The target is L-gulonate 3-dehydrogenase, an enzyme that oxidizes L-gulonate, and the binder is a helical miniprotein of 63 residues.

Target sequence: MANLDTISRTSVVGSGYMGGGIAHVLALAGYPVALADVDAATAEKSRDRLITQAAQYESLGLFPADAAAAIADKLSAAPSIEHAVSDADYITEAVPEIVDVKLETLRRISGSARPEAIIGTNTSAIPIDELAKEVHEPSRFLGVHWMNPATFIPGVELIASTYTDTEAVDVAELFVRSLGKITARVADAPGFVANRLQFALYKEALAIVEEGTATPEQVDAVVSNTFGFRLALFGPFAIGDMAGLDVYKGAYETLEQAFGERFAVPEVLTTLVEQGRLGVKSGRGLLDIAESDKDALLAYRDNAYGRLSALRADLGPAPGL

Starting binder sequence: SADFWFDLLRWFYKNYYDEYYDYKYNLNGDGSYSDFYEEMYEDFRERGLTEEEILRFMRALFI

The two are predicted to dock like this:
Amino acid sequence: MANLDTISRTSVVGSGYMGGGIAHVLALAGYPVALADVDAATAEKSRDRLITQAAQYESLGLFPADAAAAIADKLSAAPSIEHAVSDADYITEAVPEIVDVKLETLRRISGSARPEAIIGTNTSAIPIDELAKEVHEPSRFLGVHWMNPATFIPGVELIASTYTDTEAVDVAELFVRSLGKITARVADAPGFVANRLQFALYKEALAIVEEGTATPEQVDAVVSNTFGFRLALFGPFAIGDMAGLDVYKGAYETLEQAFGERFAVPEVLTTLVEQGRLGVKSGRGLLDIAESDKDALLAYRDNAYGRLSALRADLGPAPGL
Amino acid sequence: SADFWFDLLRWFYKNYYDEYYDYKYNLNGDGSYSDFYEEMYEDFRERGLTEEEILRFMRALFI
Repeated sequence: MANLDTISRTSVVGSGYMGGGIAHVLALAGYPVALADVDAATAEKSRDRLITQAAQYESLGLFPADAAAAIADKLSAAPSIEHAVSDADYITEAVPEIVDVKLETLRRISGSARPEAIIGTNTSAIPIDELAKEVHEPSRFLGVHWMNPATFIPGVELIASTYTDTEAVDVAELFVRSLGKITARVADAPGFVANRLQFALYKEALAIVEEGTATPEQVDAVVSNTFGFRLALFGPFAIGDMAGLDVYKGAYETLEQAFGERFAVPEVLTTLVEQGRLGVKSGRGLLDIAESDKDALLAYRDNAYGRLSALRADLGPAPGL
Repeated sequence: SADFWFDLLRWFYKNYYDEYYDYKYNLNGDGSYSDFYEEMYEDFRERGLTEEEILRFMRALFI
């Protein structure tokens, strides 16, 4: 049975932007964090930088009172990778995305880590199975992909290799969730989920600009104030089910007529519509939203949109945008 | 090789740590991306890095 009792000490190898943010989250949760980087001097500079940043975030109200002191108490700079990981129960690898550097780092980590330690890589681009080839005892190794900035973005993707023990994934998930994060287990496919969707959107946005339909500024205004606004609260499948899958199918038909096969109606969507699974309005769509929850969900949606709109009004426009 | 990249990372942090993190976090506002980028690029060329090596390193640190 997976539980958190096995995790008391942590380490972060790679104390840069992502590793630093992860270290902040770990330290704020009360875990000792040993930082390692290319040498002791770099790890020491990173510890000092992260404490200074914690004080800045505290002064802005982004971190709780006494956060900088708490982080300074929990965060240490290790003289080497081996020293950082030898006593750790949970190890984060977040070195630069250079394959040779990651492979050698993971070899050193796994060679010195305790056999029971969980080893998570923050890679966004390298197949987890490829990295696993250089990991001693890879059953304890998985992708734990944090989002930039790791400190504030709540989503984390968990990616098992073909070697990863299911219990290691279970422990990692419980641990990351205990840090206040939201996890999703995803397959080891290029771009996982987040990046694949992000760059599909960006590619289409650039196509709109190149065709002369809108300027970059106009595209951003549309995206952030329409469906991007909804995405802050709901995923695309929840949104589709609330709108109606028949409506979505019709939209694809129009886009396919204009742009061809790349906007062909997805077969899954056609099948669901033919089965009468139209979403919330029919009691079932792509998701299994219970009929008894329908009215509460729609009331929640309206309230959430109203509150998010008020928050954005209070914040005002981003400087320079 | 791994040794090459680790040596380059150590050199980079020894010489550019503060500028890199000021740029990355954009906290002090006095560094322009183009000025910092040009200075680094010239230093890498003076160290003998190939164009491809410079681009790989820059992508890894600035994405």

The site spans several target helices and loops, mixing nonpolar residues (Val38, Pro96, Ile98, Val101) with charged ones (Lys45, Arg49, Glu97, Glu104). The binder meets it mainly through its first helix, with help from the third. All structures and outcomes here come from computational prediction, and none is a laboratory measurement.

Each variant is built from, and compared with, the best design up to that point, called the working design. Mutations always refer to the binder. Both chains have a Tyr17.

## Variant 1

S1R, F6L and L9P alter the binder's N-terminal end. Ser1 grazes target Asp100, Phe6 rests against Val101 and Glu104, and Leu9 lies against Val38, Pro96 and Val101. There is reason to expect that these mutations make binding much weaker, and they are dropped.

The variant cannot be placed reliably on the target. Proline lacks a backbone amide hydrogen and probably disrupts the first helix, although the other mutations may contribute.

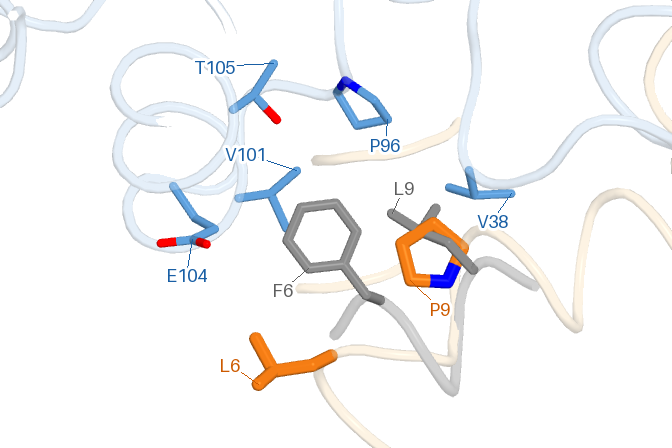
F6L and L9P, overlaid on the earlier pose near target Val38, Pro96, Val101 and Glu104, with old side chains gray, new ones orange and target residues blue. Here and below, any dashes link polar atoms that lie close in one sampled model; the text goes by what most predictions agree on, which may be fewer bonds.

## Variant 2

K24A and Y25E change the far end of the first helix. Both original residues contact target Tyr17, and Tyr25 also touches Gln53 and hydrogen-bonds to Arg49. The variant is predicted to bind more tightly and becomes the working design.

Ala24 only skims target Tyr17, while Glu25 stays against that ring and forms a salt bridge with Arg49. Binder Ala60 also gains a backbone hydrogen bond with target Glu97. The new charge pair plausibly explains the gain, though neither mutation is tested alone.

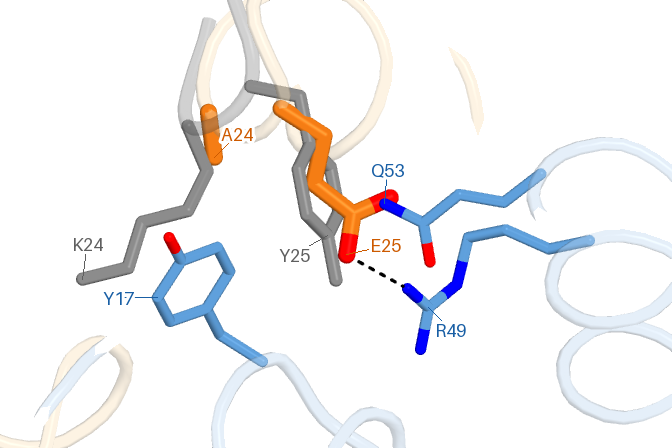
Y25E and K24A beside target Tyr17, Arg49 and Gln53.

## Variant 3

R10V replaces an arginine lying against target Val38, and I63N replaces the terminal isoleucine, which contacts Glu97. In the prediction, the pair pushes binding downward, so neither is kept.

Val10 still reaches Val38, but Asn63 only brushes Met18 and Glu97. Reduced contact at the terminus may matter, as may the exchange of arginine for a β-branched residue less suited to a helix.

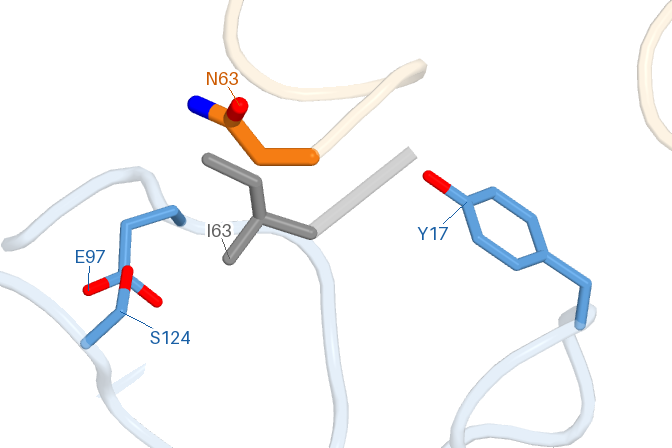
I63N with target Tyr17, Glu97 and Ser124.

## Variant 4

A24M lengthens a side chain that skims target Tyr17, and I63R replaces the isoleucine against Glu97. Binding is expected to be neither stronger nor weaker, and the working design stands.

Met24 remains marginal, and Arg63 finds no lasting partner. Losing the isoleucine contact seems tolerable here, which cautions against blaming it for the previous result.

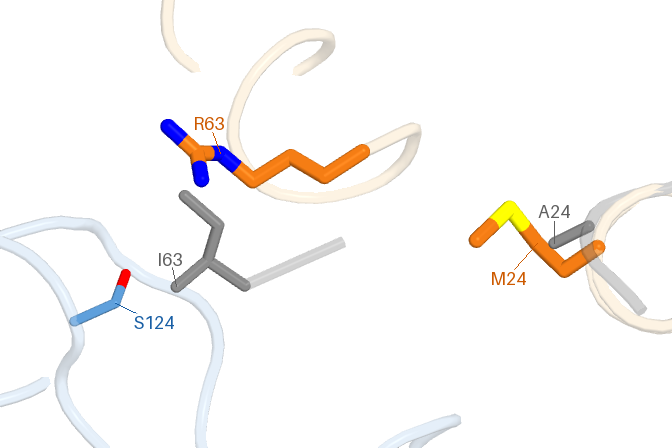
I63R and A24M near target Ser124, with the old binder overlaid on the new pose.

## Variant 5

Y21F removes the hydroxyl from a ring lying against target Gly16 and Arg49. It comes with A24M and R56K, at positions lightly touching target Tyr17 and Ile98, respectively. The modelled complex is tighter than that of the working design, and all three mutations are carried forward.

Phe21 retains the ring's contacts, Met24 now settles against target Tyr17, and Lys56 stays peripheral. Binder Leu27 also reaches target Leu60. Better nonpolar packing may be responsible, but A24M brought no net gain in variant 4, so its effect could depend on the accompanying mutations.

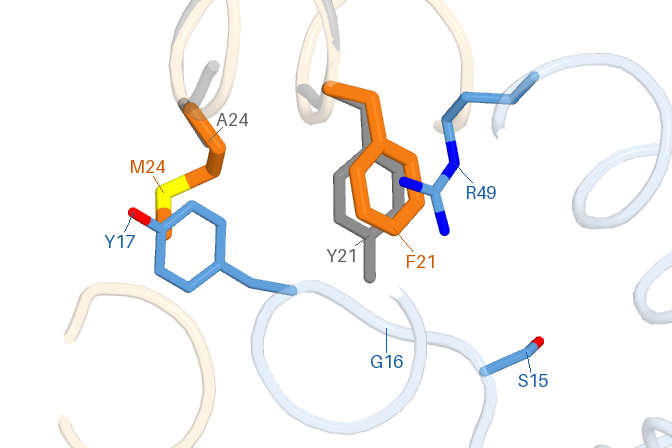
Y21F and A24M among target Ser15, Gly16, Tyr17 and Arg49.

## Variant 6

F6Y adds a hydroxyl to the ring against target Val101 and Glu104. I63R replaces an isoleucine that, in the current working design, rests on target Tyr17 and Met18. Together they leave predicted binding about where it was and are not adopted.

Tyr6 loses Val101 but hydrogen-bonds to Thr105. Arg63 forms a salt bridge with Glu97 and a hydrogen bond to Ser124. These polar gains may merely offset the lost nonpolar contacts and the cost of displacing water.

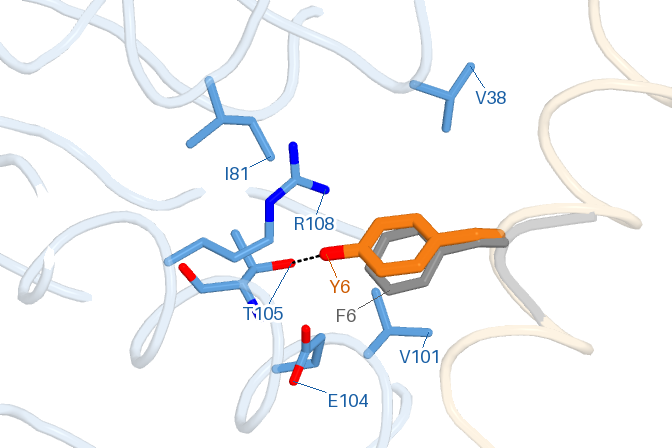
F6Y with target Val101, Glu104, Thr105 and Arg108.

## Variant 7

G31I alters a loop and M58L the third helix, at positions without sustained target contact. There is reason to expect essentially unchanged binding, and the working design is retained.

Neither new side chain engages the target, which probably explains the indifference.

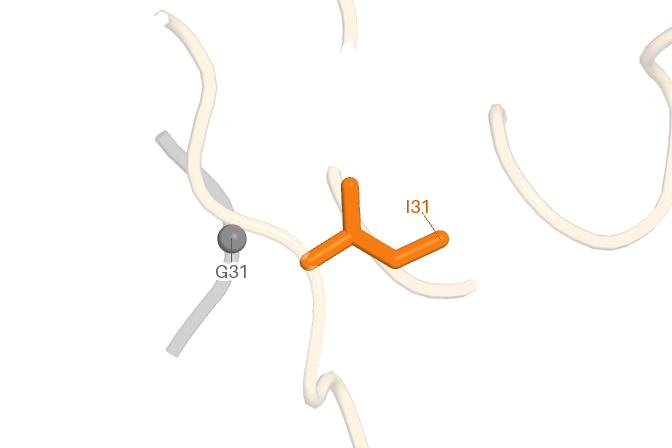
G31I, with no target residue near enough to draw.

## Variant 8

L9R replaces the leucine against target Val38 and Pro96, while A60N enlarges the alanine against Ile98. The variant is predicted to bind far less tightly and is set aside.

Arg9 keeps both neighbors and gains a salt bridge with Asp37, and Asn60 touches Glu97 and Ile98. Binder Ile63 loses target Tyr17. Placing polar groups against nonpolar surface probably costs more than the salt bridge returns, though the mutations cannot be separated.

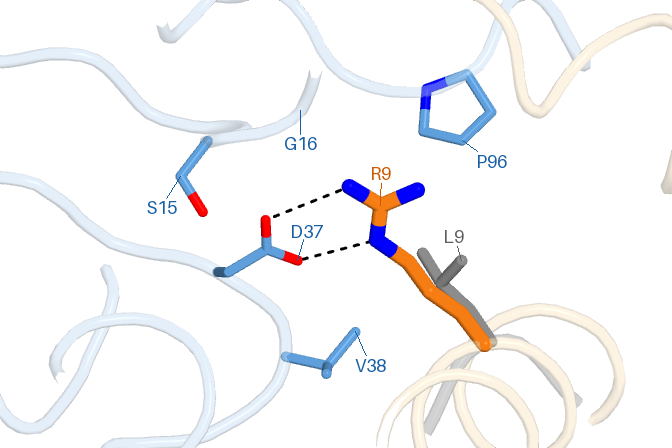
L9R with target Asp37, Val38 and Pro96.

## Variant 9

F6Y again modifies the ring against target Val101 and Glu104, this time with E38Q, at a second-helix position outside the interface. The pair moves computed binding in neither direction and is not retained.

Tyr6 once more trades Val101 for a hydrogen bond to Thr105, suggesting that the two aromatic residues serve about equally well.

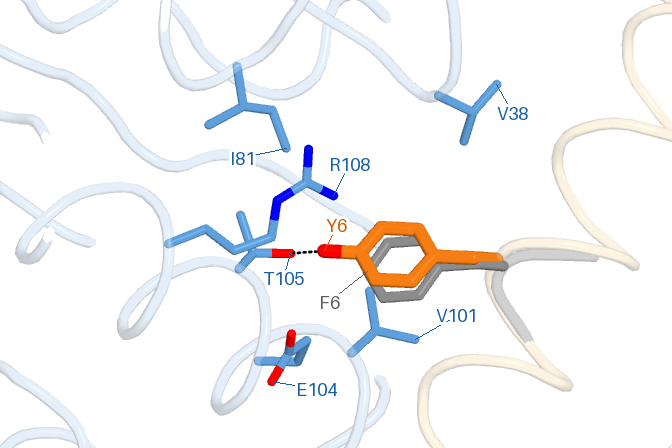
F6Y near target Val101, Glu104 and Thr105.

## Variant 10

A2Y, W5I and Y17N all affect the first helix. Ala2 contacts target Asp100 and Glu104, and Trp5 covers Ile98 and Val101. Binder Tyr17 lies against Lys45 and Arg49 and hydrogen-bonds to Ser46 and Arg49. These mutations are expected to weaken binding greatly and are discarded.

No dependable binding arrangement emerges. Removing two large aromatic side chains may undo anchors at separate points along the helix, and Tyr2 could add crowding.

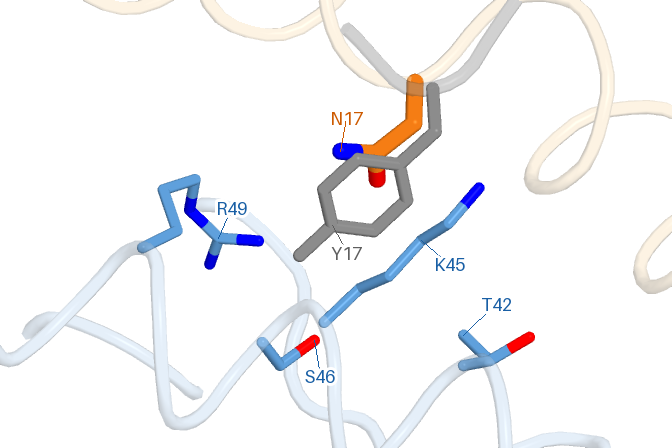
Y17N with target Thr42, Lys45, Ser46 and Arg49.

## Variant 11

K14D and R45L remove positive charges from the first and second helices, where neither residue holds a persistent target contact. The modelled complex is about as tight as that of the working design, which stays in place.

Asp14 comes near the like-charged target Asp39, with no evident penalty, perhaps because water screens the repulsion. Leu45 remains clear of the target.

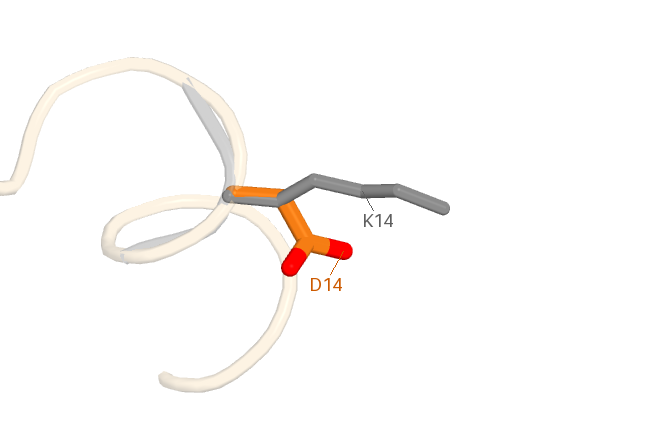
K14D, shown without target residues because none is close enough.

## Variant 12

S1K and A60E introduce charges at positions that graze target Asp100 and contact Ile98, respectively. Y17A removes the binder ring that engages Lys45, Ser46 and Arg49. The combination pushes predicted binding sharply downward and is not kept.

Ala17 only brushes Lys45, and the tyrosine's hydrogen bonds disappear. Lys1 stays marginal, while Glu60 lies against Ile98 and the like-charged Glu97. Losing the tyrosine is a likely cause, consistent with variant 10, but unfavorable chemistry at position 60 may share the blame.

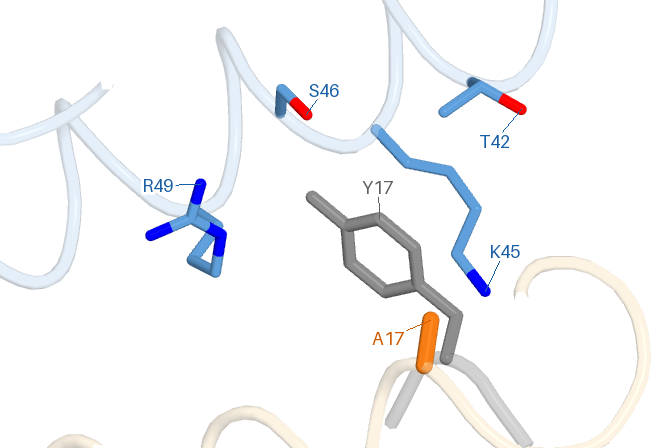
Y17A facing target Thr42, Lys45, Ser46 and Arg49.

## Variant 13

D35E lengthens a second-helix residue outside the interface, and I63R again replaces the isoleucine against target Tyr17 and Met18. Binding is expected to be much the same, so the working design is unchanged.

Glu35 remains out of contact, and Arg63 only grazes Asn148. The arginine's shifting partners across variants suggest a mobile terminus.

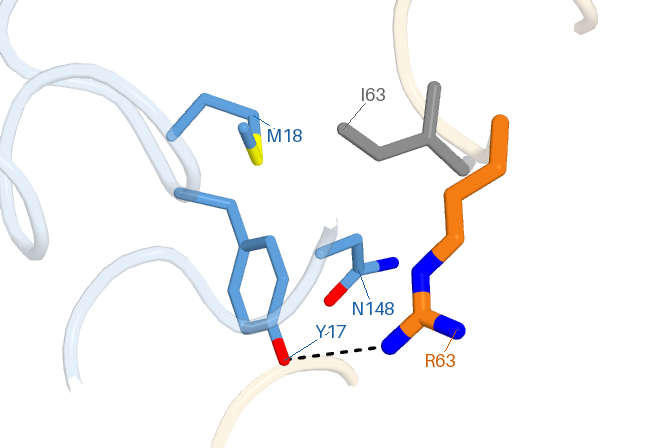
I63R with target Tyr17, Met18 and Asn148.

## Variant 14

W11F and R45L alter positions in the first and second helices that have no regular target partner. The variant is predicted to bind about as tightly as the working design and is not adopted.

Both replacements stay outside the interface. Binder Leu27 loses target Leu60, as in several other neutral variants, so that contact appears dispensable.

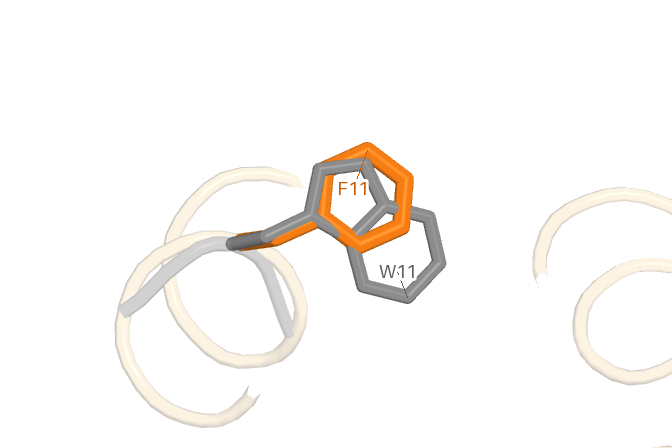
W11F, with no target residue within drawing range.

## The final design

Variant 5 is the best design overall, differing from the start by Y21F, K24M, Y25E and R56K. It is predicted to bind far more strongly than the starting design, with a confidently modelled interface.

Final binder sequence: SADFWFDLLRWFYKNYYDEYFDYMENLNGDGSYSDFYEEMYEDFRERGLTEEEILKFMRALFI

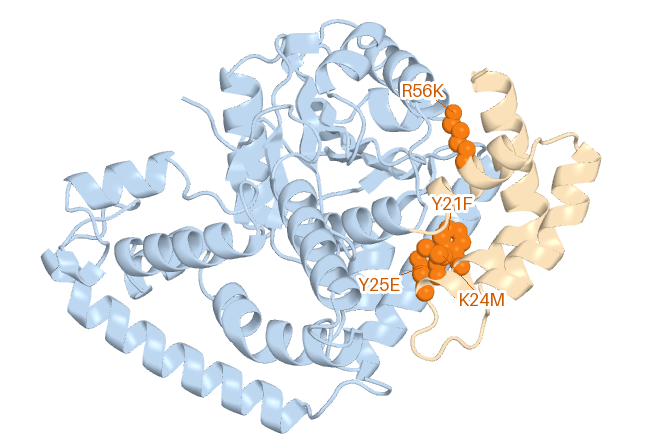
The whole final complex, with the target pale blue, the binder pale orange and side chains that differ from the start as orange spheres.

The predictions favor an intact first helix that matches the target's chemistry along its length. At one end, binder Trp5, an aromatic residue at position 6 and Leu9 cover the nonpolar surface of target Val38, Pro96, Ile98 and Val101. Farther along, binder Tyr17 provides packing and hydrogen bonds around target Lys45, Ser46 and Arg49, while the acidic Asp18 and Glu25 pair with target Lys45 and Arg49. Nonpolar Phe21 and Met24 fit against target Gly16 and Tyr17, and the third helix presents a small Ala60 to target Ile98 and Leu61 to Pro96.

The predictions argue against proline or arginine at binder position 9, smaller replacements for Trp5 or Tyr17, and larger polar residues at position 60, although each was tested only alongside other mutations. Substitutions away from the interface make little predicted difference, and added hydrogen bonds or salt bridges bring no predicted gain in variants that give up nonpolar contact to form them.